Designing a nanobody against Enterococcus thioredoxin

The target, thioredoxin from Enterococcus: MIIPKSIEELAGYAEKGKNVFFFTADWCGDCNFIKPQMPEIEAEFPQFKFIQVDRDEYIDVAAEWNIFGIPSFVVVNDGQELGRLVNKNRKTKDEIAGFLQRVEG

The starting nanobody: DVQLVESGGGLVQPGGSLRLSCAASGFTDDTELVGWFRQAPGKEREFIGAILHKTGSPFYAVSVKGRFTISRDNSKNTLYLQMNSLRPEDTAVYYCAALVIDLREERMDMYWGQGTLVTVSS

Folding the sequences together gives this model.
Amino acid sequence: MIIPKSIEELAGYAEKGKNVFFFTADWCGDCNFIKPQMPEIEAEFPQFKFIQVDRDEYIDVAAEWNIFGIPSFVVVNDGQELGRLVNKNRKTKDEIAGFLQRVEG
Amino acid sequence: DVQLVESGGGLVQPGGSLRLSCAASGFTDDTELVGWFRQAPGKEREFIGAILHKTGSPFYAVSVKGRFTISRDNSKNTLYLQMNSLRPEDTAVYYCAALVIDLREERMDMYWGQGTLVTVSS
Repeated sequence: MIIPKSIEELAGYAEKGKNVFFFTADWCGDCNFIKPQMPEIEAEFPQFKFIQVDRDEYIDVAAEWNIFGIPSFVVVNDGQELGRLVNKNRKTKDEIAGFLQRVEG
Repeated sequence: DVQLVESGGGLVQPGGSLRLSCAASGFTDDTELVGWFRQAPGKEREFIGAILHKTGSPFYAVSVKGRFTISRDNSKNTLYLQMNSLRPEDTAVYYCAALVIDLREERMDMYWGQGTLVTVSS
């Protein structure tokens, strides 16, 4: 999973490529529940790059993208949002995989 | 509990100005930000801007930057939204909101006001 080192790097992923943005924070229990399972999801969907976004570090990005619950996922292809799974609920591997399958088609 | 009550909505002509108020109570050290959202008919709720509670630093959505200003009167626990150069597309219900980070529950929570309607029309 890719962790941007700057706002400029994060913006680059938002403008180009087929990317899944995973919004998290260290204090988030529901995020820590799903994080160990993310490698399996990444392996199932190799067509996506997975970008981990710390919402505390990038609060302005999270706010602008209307991310007011975590863990959350936003899929963007070449600057176009394809779909989002945004809420404060705990998410399972199967729910995330189902969402990613629906975004593809 | 956080309580938020908006006021000041109404009908205004394009190019006009309007100031919204949000009377707030129940903030704690866990309050991260207080801000404004809007929801136009048939659309999802949209972030407008917020103030970081502890620093007072404001930030804004791109769609309103330069036209809207958020300020806070700490002595009255009141958040303001000054809206200038209003356009018909600014017509929406405007909501005051607070974001609380609860470290004990390891989650974030949003608290919402009831909303105040702003109509921008000739």

The site on the target combines hydrophobic side chains (Trp27 and Phe68 in loops, Ile59 and Ala63 on a helix) with charged ones, including Arg55, Asp56 and Lys88. All structures and binding effects here, however plausible, are computed rather than measured. Numbering is sequential along each chain, not by an antibody scheme. Each design is compared with the parent sequence, the best so far, and edits are always in the binder.

1. Problem: Ile101 in CDR3 rests against target Trp27. What comes of editing Ile101 to Asn? Solution: The design is far less likely to bind, by the model. It has no reliable placement on the target, perhaps because a polar amide is a poor partner for the indole ring.

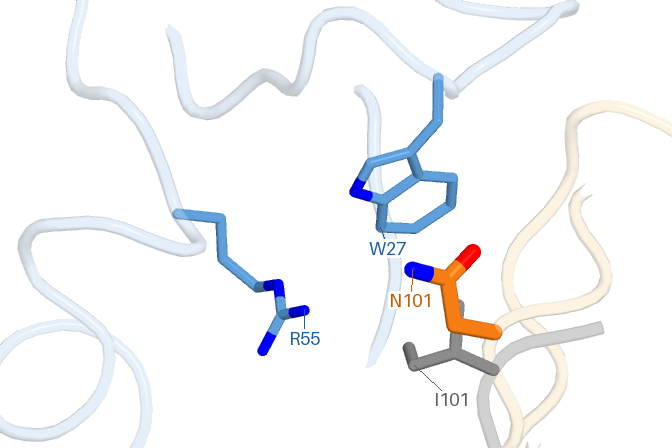
Ile101 to Asn, with the old side chain gray, the new one orange, and target Trp27 and Arg55 blue. Here and below, any dashes link polar atoms that lie close in one sampled model; a bond that most other predictions lack is treated as absent in the text.

2. Problem: How does Ile101 to Met fare at the same contact with target Trp27? Solution: It comes out far behind in the prediction, again without a dependable pose. Hydrophobicity alone seems insufficient, and a compact, branched shape may matter.

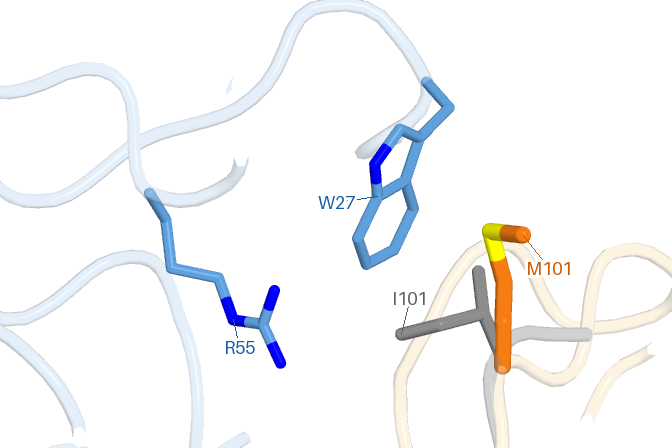
Ile101 to Met, beside target Trp27 and Arg55.

3. Problem: Leu103 in CDR3 also touches target Trp27. What does Leu103 to Lys do? Solution: It gives a better predicted binder, which becomes the parent sequence. Lysine keeps the ring contact and adds a salt bridge to target Asp56, the likely source of the gain. Elsewhere, binder Arg45 gains a backbone hydrogen bond with target Asn66, while binder Leu33 eases away from target Ile59.

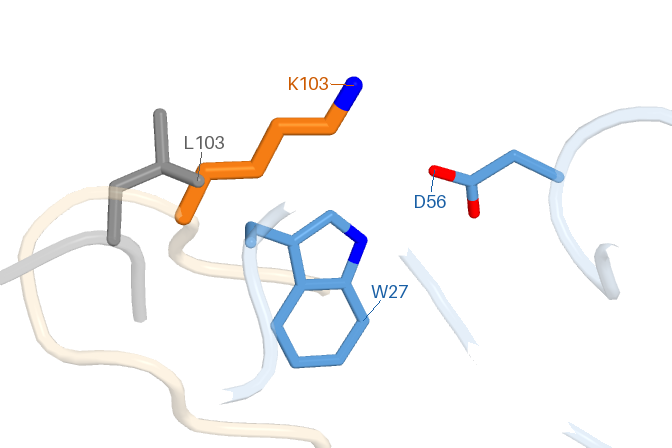
Leu103 to Lys, beside target Trp27 and Asp56.

4. Problem: Leu33 in CDR1 now only grazes target Ile59. What follows from Leu33 to Tyr? Solution: The design comes out ahead in the prediction, and the edit is kept. Tyrosine lies against target Ile59 and Ala63, probably covering the helix more fully with its larger ring. Binder Trp112 also reaches target Phe68, though binder Phe59 leaves target Ala63.

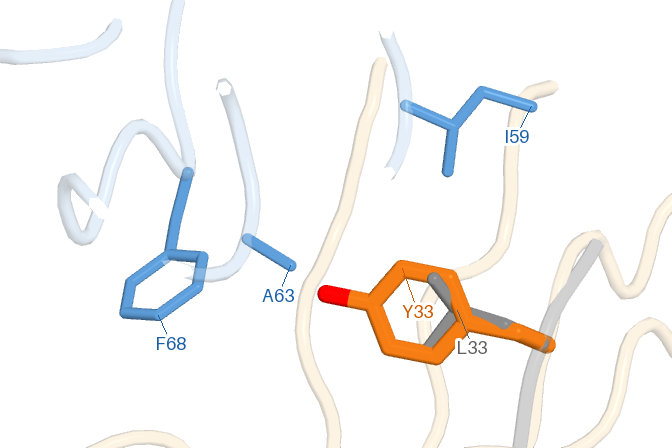
Leu33 to Tyr, with target Ile59, Ala63 and Phe68.

5. Problem: Val34 in CDR1 has no lasting contact with the target. What is the effect of Val34 to Leu? Solution: The prediction is about level, so valine stays. Leucine finds no regular partner either, which may explain the indifference.

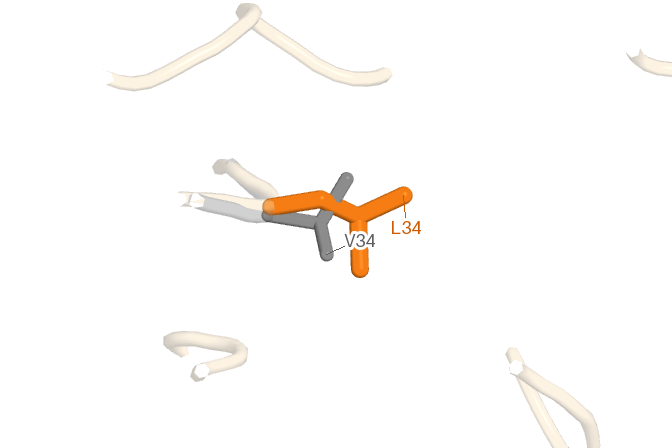
Val34 to Leu, with no target residue near enough to draw.

6. Problem: Met108 in CDR3 sits among target Trp27, Arg55 and Phe68. How does Met108 to Phe compare? Solution: It is a poorer predicted binder and is dropped. The ring keeps those neighbors and adds target Gly69 and Ile70, and further contacts form elsewhere. However, binder Asp109 loses its salt bridge to target Lys88, and binder Arg45 and Trp112 lose their recent contacts. A rigid ring may unsettle an arrangement that flexible methionine allows.

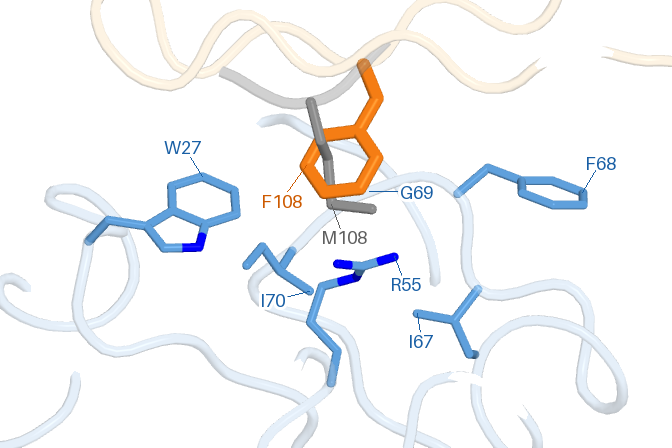
Met108 to Phe, among target Trp27, Arg55, Phe68, Gly69 and Ile70.

7. Problem: Binder Glu32 forms a salt bridge with target Arg55 and touches target Ile59, which binder Tyr33 also contacts and Leu52 in CDR2 skims. Binder Lys103 meets target Trp27. What happens with Glu32 to Asp, Tyr33 to Leu, Leu52 to Tyr and Lys103 to Leu together? Solution: By the model, binding is far less likely, and none is kept. The pose is too uncertain to read. Two earlier gains are undone, but no single edit can be blamed.

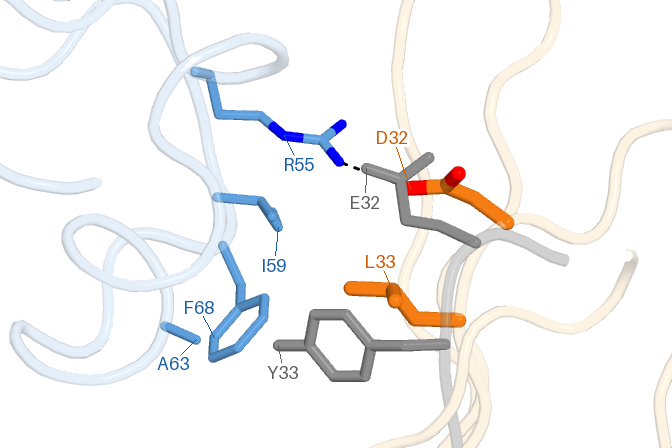
Glu32 to Asp and Tyr33 to Leu, with target Arg55, Ile59, Ala63 and Phe68.

8. Problem: What about Glu32 to Asp alone, at that CDR1 contact with target Arg55 and Ile59? Solution: The design falls behind in the prediction, so glutamate stays. Aspartate holds the salt bridge and avoids the like charge of target Asp56, but no longer reaches Ile59. Binder Lys103 and Glu106 also leave target Trp27. These losses seem to outweigh new contacts, including a salt bridge from binder Arg107 to target Asp30.

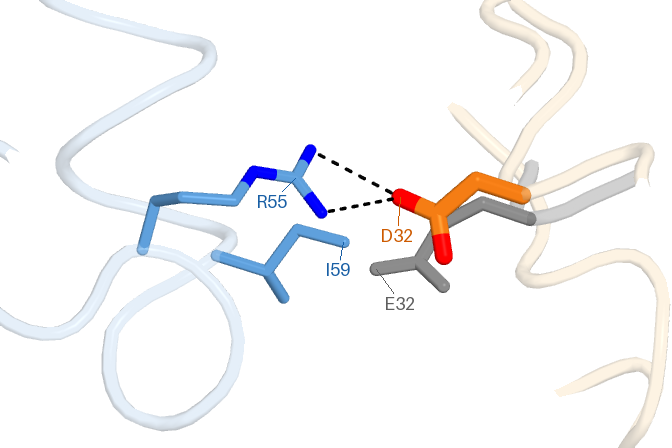
Glu32 to Asp, beside target Arg55 and Ile59.

9. Problem: Glu106 in CDR3 leans on target Trp27. Where does Glu106 to His lead? Solution: The result is a poorer predicted binder, and the parent sequence stands. Histidine trades that packing for a hydrogen bond to the Trp27 backbone. Losing the negative charge may matter, though the glutamate shows no salt bridge.

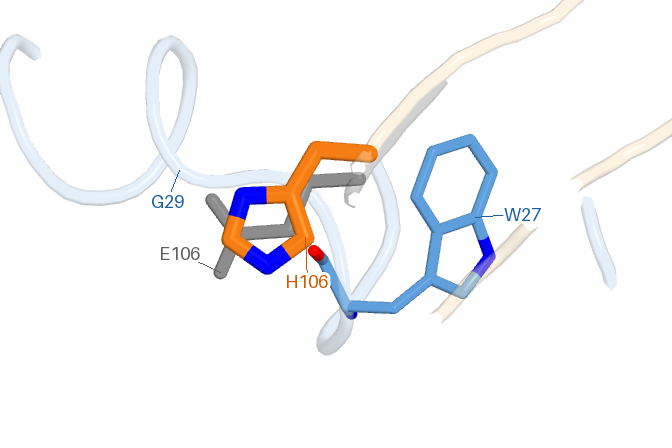
Glu106 to His, beside target Trp27 and Gly29.

10. Problem: What does Glu106 to Phe bring to the same contact with target Trp27? Solution: This design is also less likely to bind, by the model, and is set aside. Phenylalanine still touches Trp27, so the contacts do not explain the loss. The position may prefer an acid or disfavor rings.

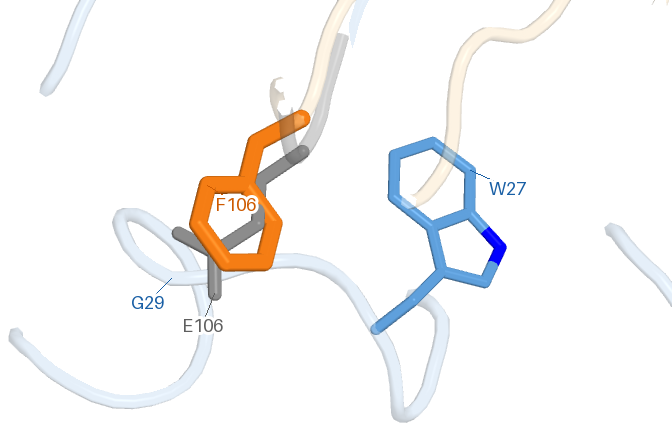
Glu106 to Phe, beside target Trp27 and Gly29.

11. Problem: Met110 in CDR3 lies against target Phe68. How does Met110 to Glu fare? Solution: It is about as likely to bind, by the model, and methionine stays. Glutamate keeps the Phe68 contact and pairs with target Lys88, but binder Asp109 loses its own bridge to that lysine. The exchange may cancel out, although binder Leu99 also gains contact with target Phe68 and binder Lys103 regains a lapsed bridge to target Asp56.

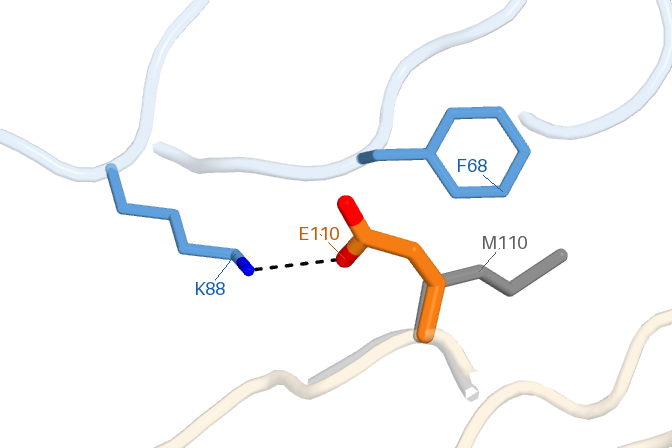
Met110 to Glu, with target Phe68 and Lys88.

12. Problem: Phe59 in CDR2 contacts target Ile59 and Asp60. In CDR3, Leu99 brushes target Arg55, Arg107 brushes target Trp27, and Met110 meets target Phe68. What results from Phe59 to Trp, Leu99 to Tyr, Arg107 to Met and Met110 to Arg? Solution: The design comes out far behind in the prediction and is discarded. No trustworthy pose emerges. Added bulk, or positive charge near target Lys88, could contribute, but the effects cannot be separated.

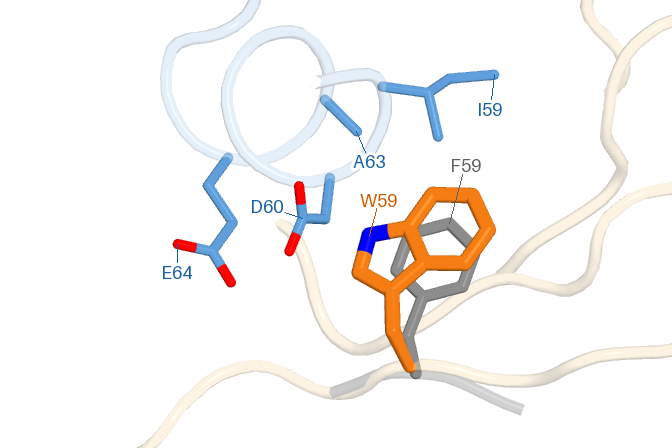
Phe59 to Trp, with target Ile59, Asp60, Ala63 and Glu64.

13. Problem: Binder Ile101 and Glu106 touch target Trp27, while Asp30 in CDR1 and Glu105 in CDR3 have no consistent target partner. What comes of Asp30 to Ser, Ile101 to Val, Glu105 to Arg and Glu106 to Asp? Solution: The design is more likely to bind, by the model, and all four edits enter the parent sequence. Val101 keeps the Trp27 contact, while Asp106 touches target Cys28 and hydrogen-bonds to the backbone of target Gly29. Binder Ser30 and Arg105 remain unengaged, and binder Lys103 bridges to target Asp56 again. Shorter side chains may fit this target loop better, but no edit can be credited alone.

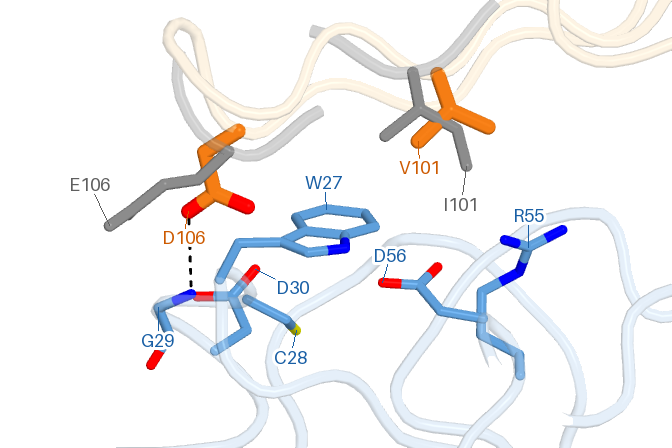
Glu106 to Asp and Ile101 to Val, with target Trp27, Cys28, Gly29 and Asp56.

14. Problem: Binder Met110 still rests on target Phe68. What does Met110 to Ile do? Solution: The two designs come out roughly even in the prediction, and the parent sequence is unchanged. Isoleucine makes the same contact, suggesting that several side chains can serve here.

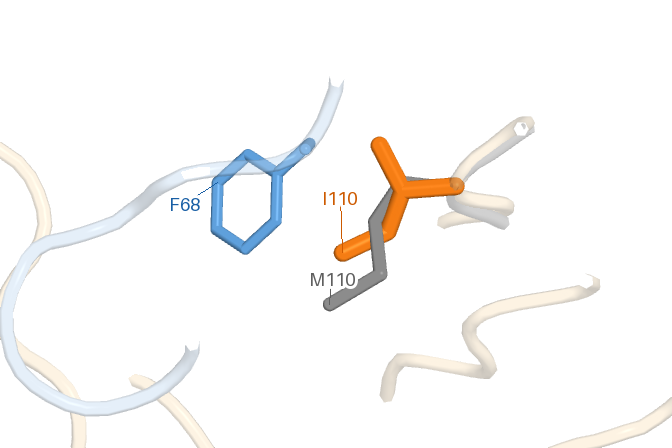
Met110 to Ile, beside target Phe68.

15. Problem: Binder Glu32 pairs with target Arg55, touches target Ile59 and lies near the like charge of target Asp56. How does Glu32 to Met compare? Solution: It is a far poorer predicted binder and is not kept. Methionine retains the Ile59 contact but cannot form the salt bridge, and binder Leu52 slips off Ile59. The bridge appears to be worth much more than relief from the nearby repulsion.

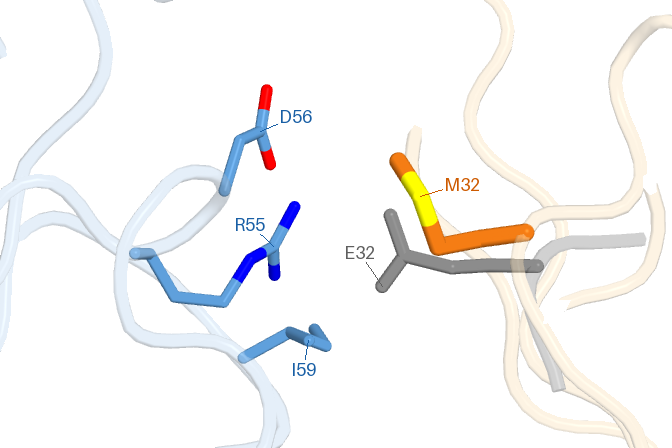
Glu32 to Met, with target Arg55, Asp56 and Ile59.

16. Problem: In the binder, Leu52 contacts target Ile59, Leu99 skims target Arg55 and Phe68, Lys103 engages target Trp27 and Asp56, and Met110 meets target Phe68. What follows from Leu52 to Phe, Leu99 to Gln, Lys103 to Ser and Met110 to Gly? Solution: The prediction puts this design far behind, and the parent sequence stands. Its position on the target is unresolved. Serine and glycine plausibly give up a salt bridge and packing, though any of the edits could contribute.

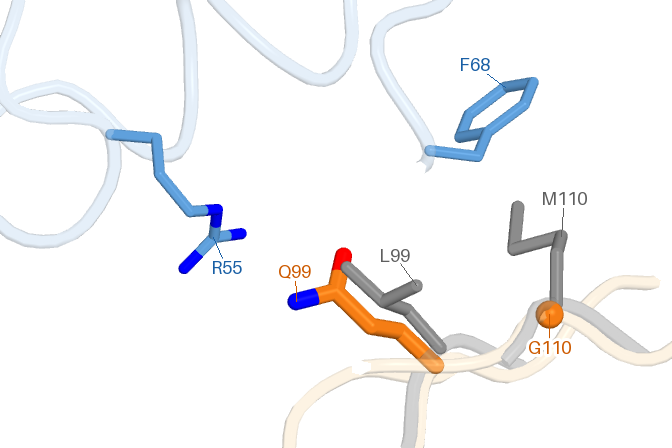
Leu99 to Gln and Met110 to Gly, overlaid on the parent's pose, with target Arg55 and Phe68.

The best overall is design 13, a far better predicted binder than the start. It carries Asp30 to Ser, Leu33 to Tyr, Ile101 to Val, Leu103 to Lys, Glu105 to Arg and Glu106 to Asp.

Its sequence: DVQLVESGGGLVQPGGSLRLSCAASGFTDSTEYVGWFRQAPGKEREFIGAILHKTGSPFYAVSVKGRFTISRDNSKNTLYLQMNSLRPEDTAVYYCAALVVDKRRDRMDMYWGQGTLVTVSS

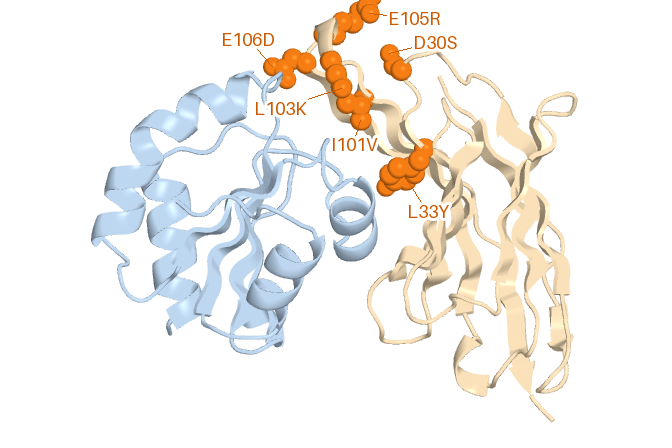
The final complex, with the target pale blue, the binder pale orange and side chains that differ from the start as orange spheres.

Around target Trp27, the predictions favor a compact, branched hydrophobic residue at binder position 101 and a lysine at 103 that can also reach target Asp56. They lean toward an acid at binder position 106. Along the target helix, they favor binder Tyr33 over target Ile59 and Ala63, and binder Glu32, which has both the charge for target Arg55 and the length for Ile59. Target Phe68 is met by flexible binder Met108, the framework rings Phe37 and Trp112, and the more tolerant position 110, while binder Asp109 pairs with target Lys88. In the binder, the predictions argue against Asn or Met at 101, rings at 106 or 108, and shortening or neutralizing Glu32.